# Redesigning a nanobody against a Bacillota alpha/beta hydrolase

The target was an alpha/beta hydrolase from Bacillota, possibly a single domain of it: MKTTKFYLAKIPVIIWSVESDKVFIYVHGKMSNKESAKLFASIAQSRGYQTISFDLPEHGERKDENYRCNVFNGVFDLRQISAYALANWKTVSLYACSLGAYFSLQAYKDCINCRYGISYQKYV

The starting binder was a 121-residue nanobody (VHH): QVQLVESGGGLVQAGGSLRLSCAASGFTISKSPIWWYRQAPGKEREWVAAILHRGDRTWYADSVKGRFTISRDNAKNTVYLQMNSLKPEDTAVYYCNVLKRETPNYVSQYWGQGTQVTVSA

Structure prediction before any mutation:
């Protein structure tokens, strides 16, 4: 499966699969990282979606940062990833696990226009 | 070298209008998405509006939908936020933000220093 890795500011990012007009934002849970999206991304690809995943604070490549994994930092990072996704894909959907789901609910609580551009999947 | 400068803030009575500008220098905004954020005293910075680099897609927070309009003038390298029917709840510092791809491996974010909007009852 094709992958593209880059940094959005300090946020490590993977874009999965071949180019499409449709993307899922994958938000990993506690004790996980951006690479955990691989299985999800393969399923999403079979339905014509790309996947964008990133490391939450204190996870993956970010374990040595002084940037704590709290609601303020997690929500801010998710908003930056969402801004990138909305700018680069026509259809943006979200899949979030556990801690990632909590940050997602906080990030989108006050933004209906963003919600129309981002479809929720259930969280665990 | 890259710089964003917000302007057009001020004091206005409820129901009034303001037009904010975000002037960019050191890069061309036509290839970058631009976001307006705001931060009220004691609150987190929140989304307000966004425009794609080509101007074919816009987004608005629910609290501003129908009252605020984001637009872009690529010739002036400037993004605007037209704010109508202003409410005291719109009182905040307003920031513009751009995501700029520097290399295939790196996208940077830039922020302006903000412009104050105060809406009196």

The target site combined a strand from Lys5 to Leu8, a helical face between Val71 and Asn88, and a patch of helix and loop from Gln106 to Cys114. Numbering is sequential along each chain and follows no antibody scheme. All structures and binding changes here were computed, and none was measured. Each mutant was built on the running best and compared with it.

## CDR3 beside the target strand and Tyr84

P104I left predicted affinity essentially unchanged. Proline and isoleucine both only grazed target Phe6, so the starting design remained the running best.

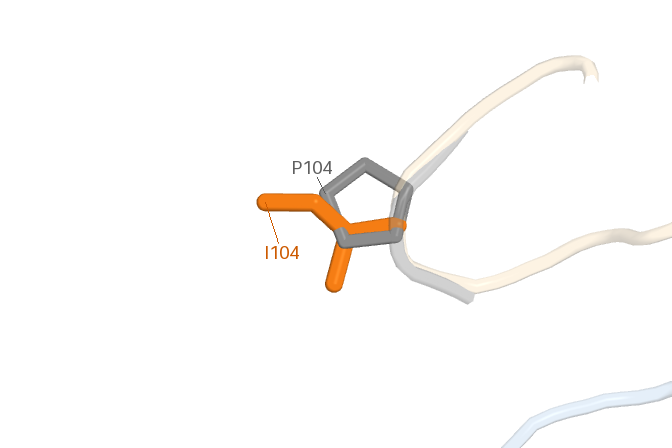
P104I, with no target residue near enough to draw; close-ups show old side chains in gray, new ones in orange and target residues in blue. In every panel, a dashed line is a polar contact in that particular model; a bond that most other predictions lack is treated as absent in the text.

With N97H/R101I/N105V, predicted affinity fell sharply. Binder Asn97 had brushed target Gln80, Arg101 had hydrogen-bonded to target Tyr84, and Asn105 had paired its backbone with target Tyr7. No reliable pose emerged, and the blame could not be divided among the replacements.

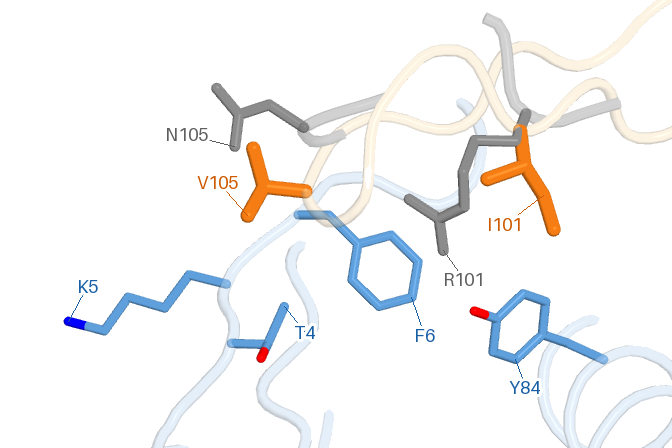
N105V and R101I near target Lys5, Phe6 and Tyr84.

R101G on its own had a strongly negative predicted effect and gave no dependable pose. Glycine removed the side chain that had reached target Tyr84, and it may also have loosened the loop.

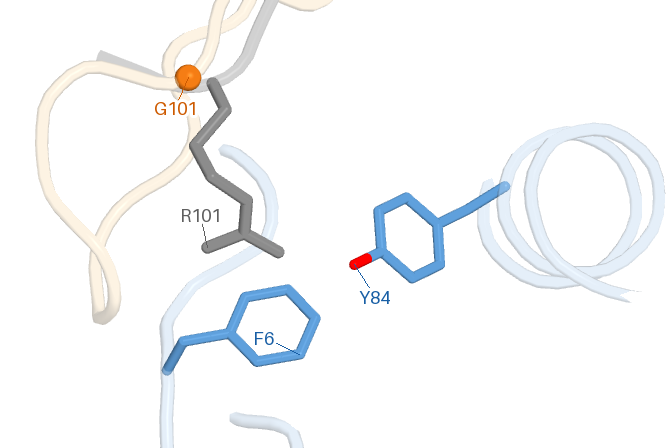
R101G with target Phe6 and Tyr84.

V107F was predicted to destabilize the complex severely. Binder Val107 had rested against target Phe6 and Leu8 while its backbone hydrogen-bonded to target Tyr7 and Ala9, as in a beta sheet. The mutant could not be placed confidently, suggesting that a phenyl ring was too bulky for this close pairing.

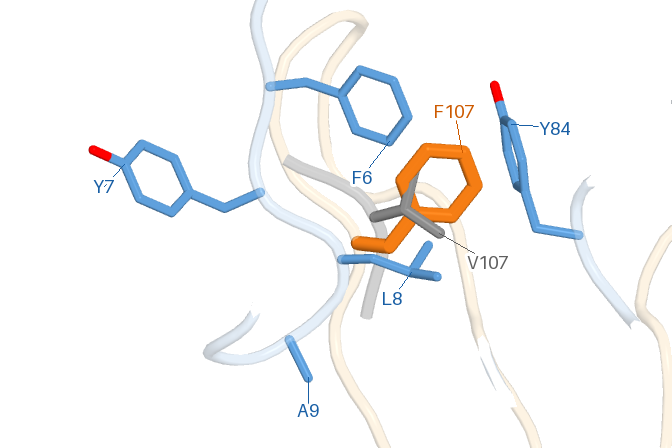
V107F beside the target stretch from Phe6 to Ala9, and Tyr84.

R101T underperformed in silico. Threonine kept no steady target contact, the pose shifted, and binder Trp47 lost its packing against target Cys111. Threonine can hydrogen-bond, but it probably lacked the reach of arginine.

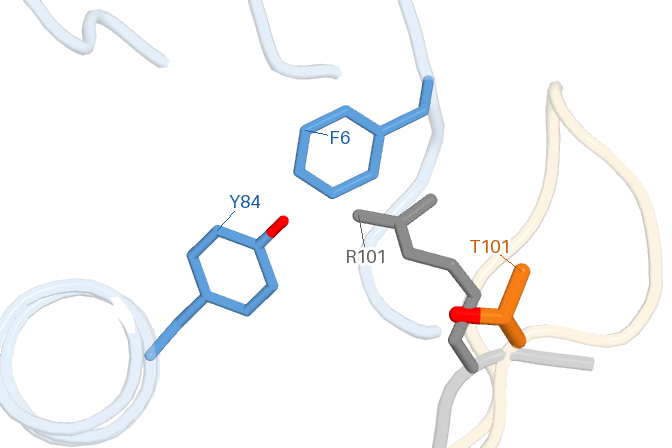
R101T with target Phe6 and Tyr84.

## CDR1, CDR2 and CDR3 around the helical face

For P33E/Y106Q/V107I, predicted affinity dropped steeply. Binder Pro33 had sat against target Ala87, Tyr106 against target Tyr7 and Ala9, and Val107 along the same strand. Two packing residues became polar and the third grew, but with no trustworthy pose the cause stayed open.

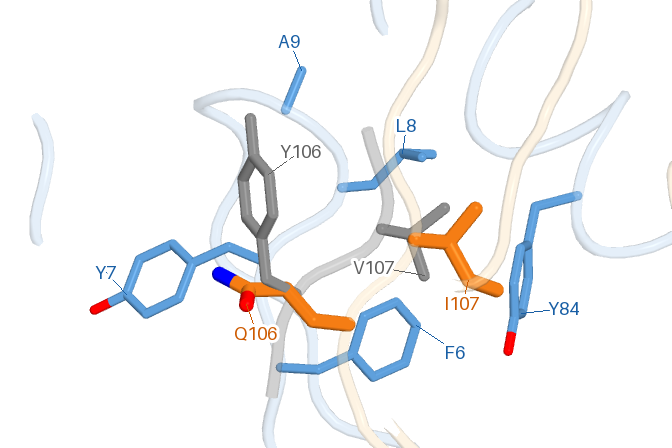
V107I and Y106Q laid onto the earlier pose, near target Phe6 to Ala9 and Tyr84.

P33Q/R101K/Y106V decreased predicted affinity. The binder docked differently, with Gln33 hydrogen-bonding to target Asn88 and Val106 merely skimming target Thr4. Binder Lys101 traded the bond to target Tyr84 for a salt bridge with target Glu19, close to the like charge of target Lys2. Keeping a positive charge at 101 did not preserve the pose in this combination.

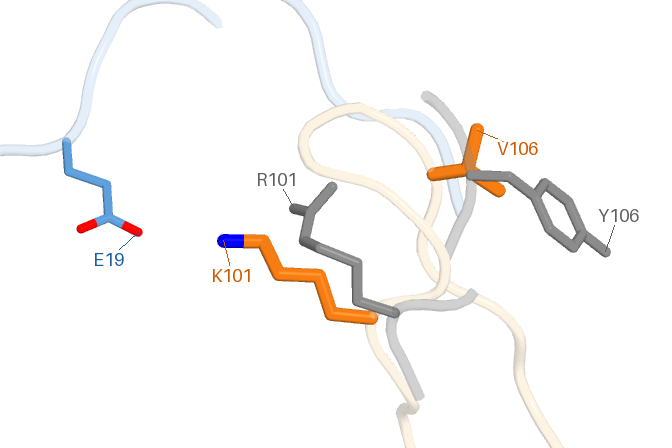
Y106V and R101K with target Glu19, the old binder laid onto the new pose.

L52T/L99F/V107L underperformed badly in silico and yielded no convincing pose. Binder Leu52 had lightly touched target Leu86 and Ala87, while Leu99 had nestled among target Leu8, Ala83 and Tyr84. Enlarging both 99 and 107 may have crowded the space where strand met helix.

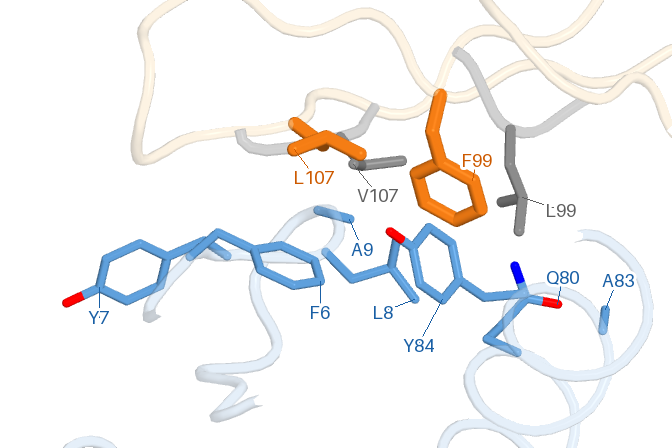
V107L and L99F among target Phe6, Leu8, Ala83 and Tyr84.

R57W/L99F/V107L had a large negative predicted effect, again without a reliable pose. It repeated the two CDR3 replacements and removed binder Arg57, which had hydrogen-bonded to the backbone of target Trp89 and Lys90. The shared pair was a reasonable suspect, though it was never tested alone.

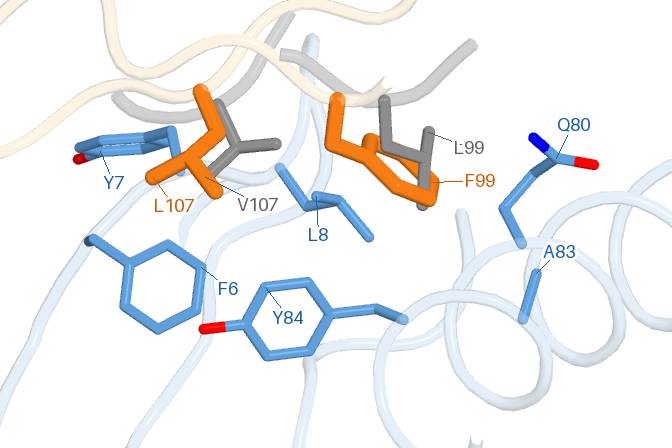
V107L and L99F near target Phe6, Leu8, Gln80 and Tyr84.

With P33A/I34V/N105Y, predicted affinity rose. Binder Ala33 touched target Ala87 more lightly than proline had, and position 34 had no steady contact before or after. Tyr105 kept the backbone bond to target Tyr7, which needs no particular side-chain group. Elsewhere, binder Glu44 gained a salt bridge with target Arg79. No single replacement could be credited, and all three entered the running best.

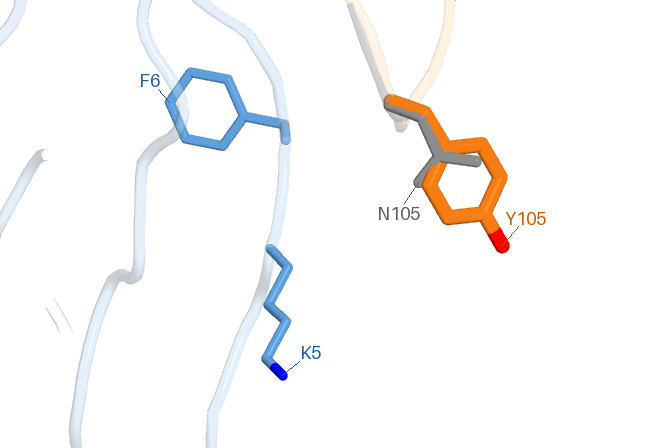
N105Y beside target Lys5 and Phe6.

L99D was predicted to destabilize the complex greatly. Aspartate still lay against target Tyr84 but lost leucine's contacts with target Leu8 and Ala83, and binder Trp111 came off target Phe76. A short, charged side chain probably filled this nonpolar hollow poorly and was costly to strip of water.

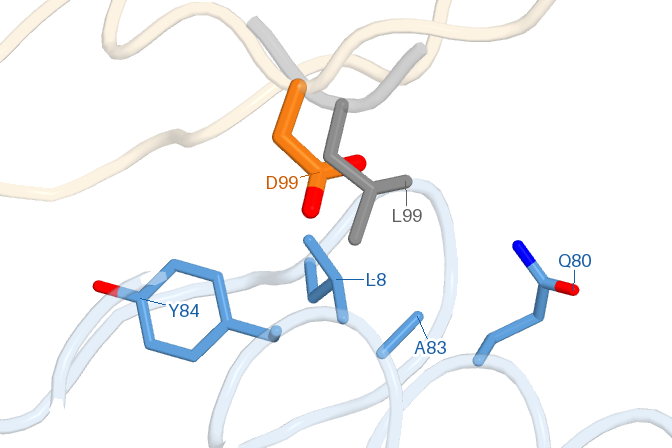
L99D among target Leu8, Gln80, Ala83 and Tyr84.

## CDR2 at the helix end and the CDR3 contacts

L52Y/R57G/Y106D sent predicted affinity far lower. In the running best, binder Leu52 had leaned on target Leu86, Arg57 had bonded to the backbone of target Lys90, and Tyr106 had covered target Tyr7 and Ala9. All were altered at once, and no credible pose remained to show which mattered.

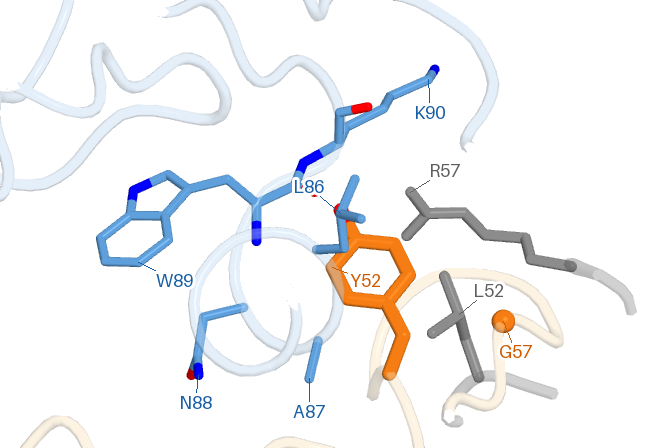
L52Y and R57G along target Leu86 to Lys90.

For R101F/Y106L/V107I, the predicted effect was strongly negative, and the pose was uncertain. Phenylalanine could not supply binder Arg101's hydrogen bond to target Tyr84. The other replacements reshaped the residues lying on the target strand, including Val107, which by now also met target Tyr84.

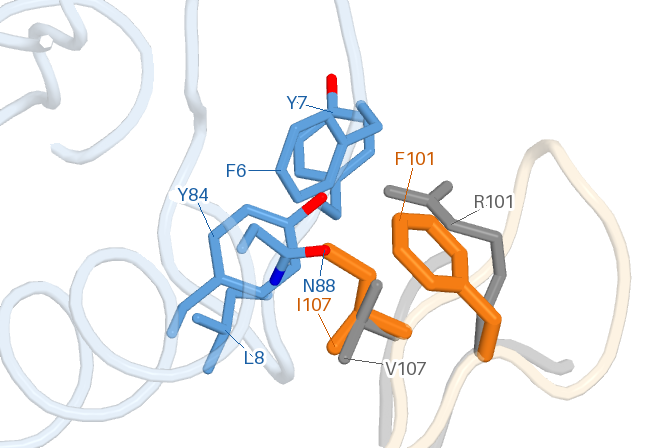
V107I and R101F laid onto the earlier pose, near target Phe6, Leu8, Tyr84 and Asn88.

H53N/R57W/N97Y decreased predicted affinity by a wide margin. Binder position 53 went from hydrogen-bonding with the backbone of target Ala87 to simply packing against it. Trp57 lay on target Tyr116 and Gly117, giving up the bond to Lys90, and Tyr97 brushed target Leu8 and Ala9 in place of Gln80. The pose shifted, pulling binder Trp35 off target Leu86 and breaking binder Arg45's backbone bond with target Arg79. Relief of a like-charge pairing between binder Glu46 and target Asp110 evidently did not compensate.

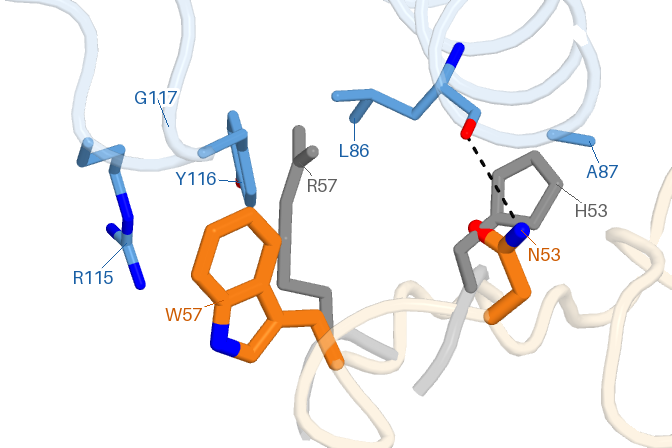
R57W and H53N with target Leu86, Ala87, Tyr116 and Gly117, the old binder laid onto the new pose.

## The central helix and its margins

W35Y lowered predicted affinity sharply. Tryptophan had spanned target Ala83 and Leu86, whereas tyrosine packed only against Ala83 and hydrogen-bonded to its backbone. Binder Trp47 also lost target Tyr108, and binder Asp62 replaced Glu46 as the like charge near target Asp110. The broad indole seemed to be worth more than the new polar bond.

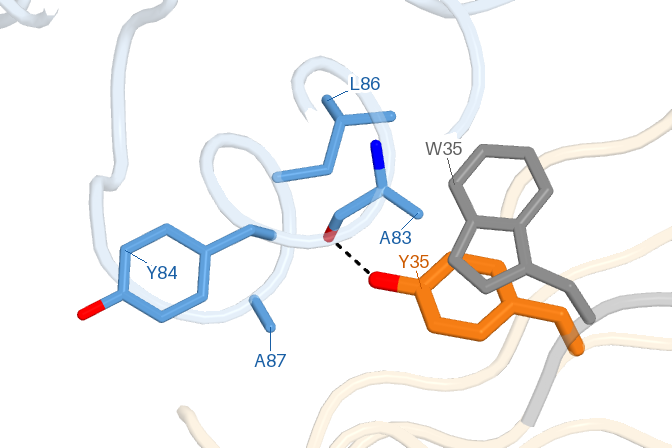
W35Y against target Ala83, Tyr84, Leu86 and Ala87.

P104I, tried again on the current background, increased predicted affinity and was carried forward. Like proline, isoleucine made only glancing contact with target Lys5 and Phe6. Farther away, binder Asp62 gained packing on target Cys111 and Ser63 a hydrogen bond to target Asp110. Local contacts did not explain the gain, and the earlier neutral result suggested that it depended on the surrounding sequence.

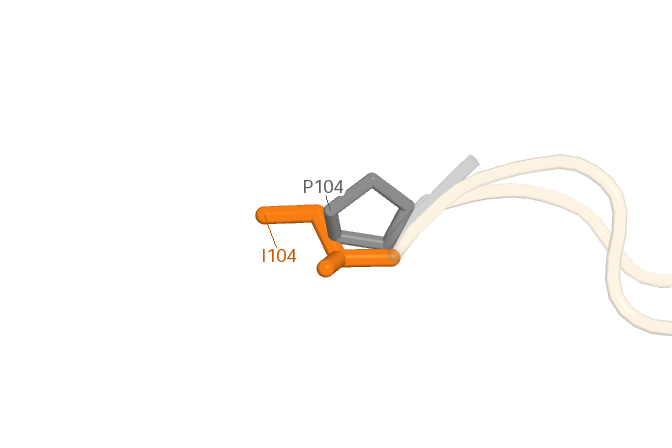
P104I, with no target residue close enough to be drawn.

Q109S was predicted to stabilize the complex and joined the running best. Binder Gln109 had bonded to target Gln80 in the starting design, but by this stage it only packed against target Ala9. Serine restored a hydrogen bond to Gln80, and binder Tyr37 gained packing on target Arg79, although Asp62 lost target Cys111. The short hydroxyl side chain may have fitted better beside the helix.

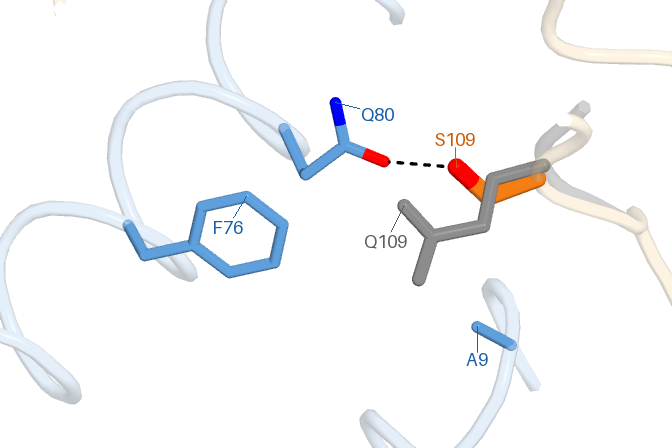
Q109S with target Ala9, Phe76 and Gln80.

L52V made no appreciable difference to predicted affinity and was not kept. Leucine had only grazed target Leu86, and valine just skimmed Leu86 and Ala87, consistent with a peripheral position.

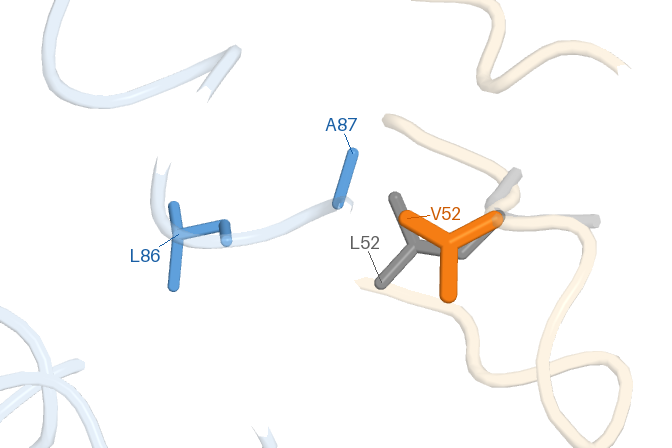
L52V near target Leu86 and Ala87.

## What this target wants from a binder

The best design carried P33A/I34V/P104I/N105Y/Q109S and far outperformed the start in silico, with a confidently modelled interface: QVQLVESGGGLVQAGGSLRLSCAASGFTISKSAVWWYRQAPGKEREWVAAILHRGDRTWYADSVKGRFTISRDNAKNTVYLQMNSLKPEDTAVYYCNVLKRETIYYVSSYWGQGTQVTVSA

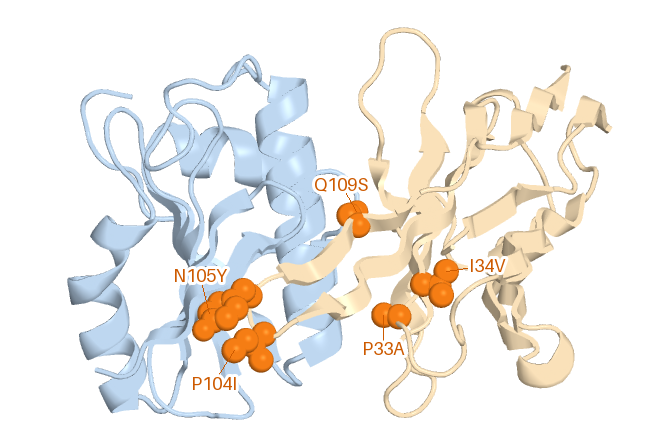
The whole final complex, with the target in pale blue, the binder in pale orange and side chains that differ from the start as orange spheres.

The predictions favored a CDR3 that paired its backbone with target Tyr7 and Ala9 through binder positions 105 and 107. They favored compact valine at 107, leucine at 99 in the hollow formed by target Leu8, Ala83 and Tyr84, and arginine at 101 to reach target Tyr84. Binder Tyr106 covered the strand, though it was never replaced alone.

On the helical face, the models preferred broad tryptophan at binder position 35, over target Ala83 and Leu86, and small polar serine at 109, toward target Gln80. Binder Tyr37, Glu44, Arg45 and Trp47 gathered around target Arg79, while Trp111 met target Phe76 and Trp59 met target Cys111 and Cys114. None of these supporting residues was varied.

The predictions argued against an aromatic ring at binder position 107, a negative charge at 99, a short side chain at 101 and a smaller ring at 35. They left more freedom at the lightly contacting positions 52 and 104 and at the side chain of 105.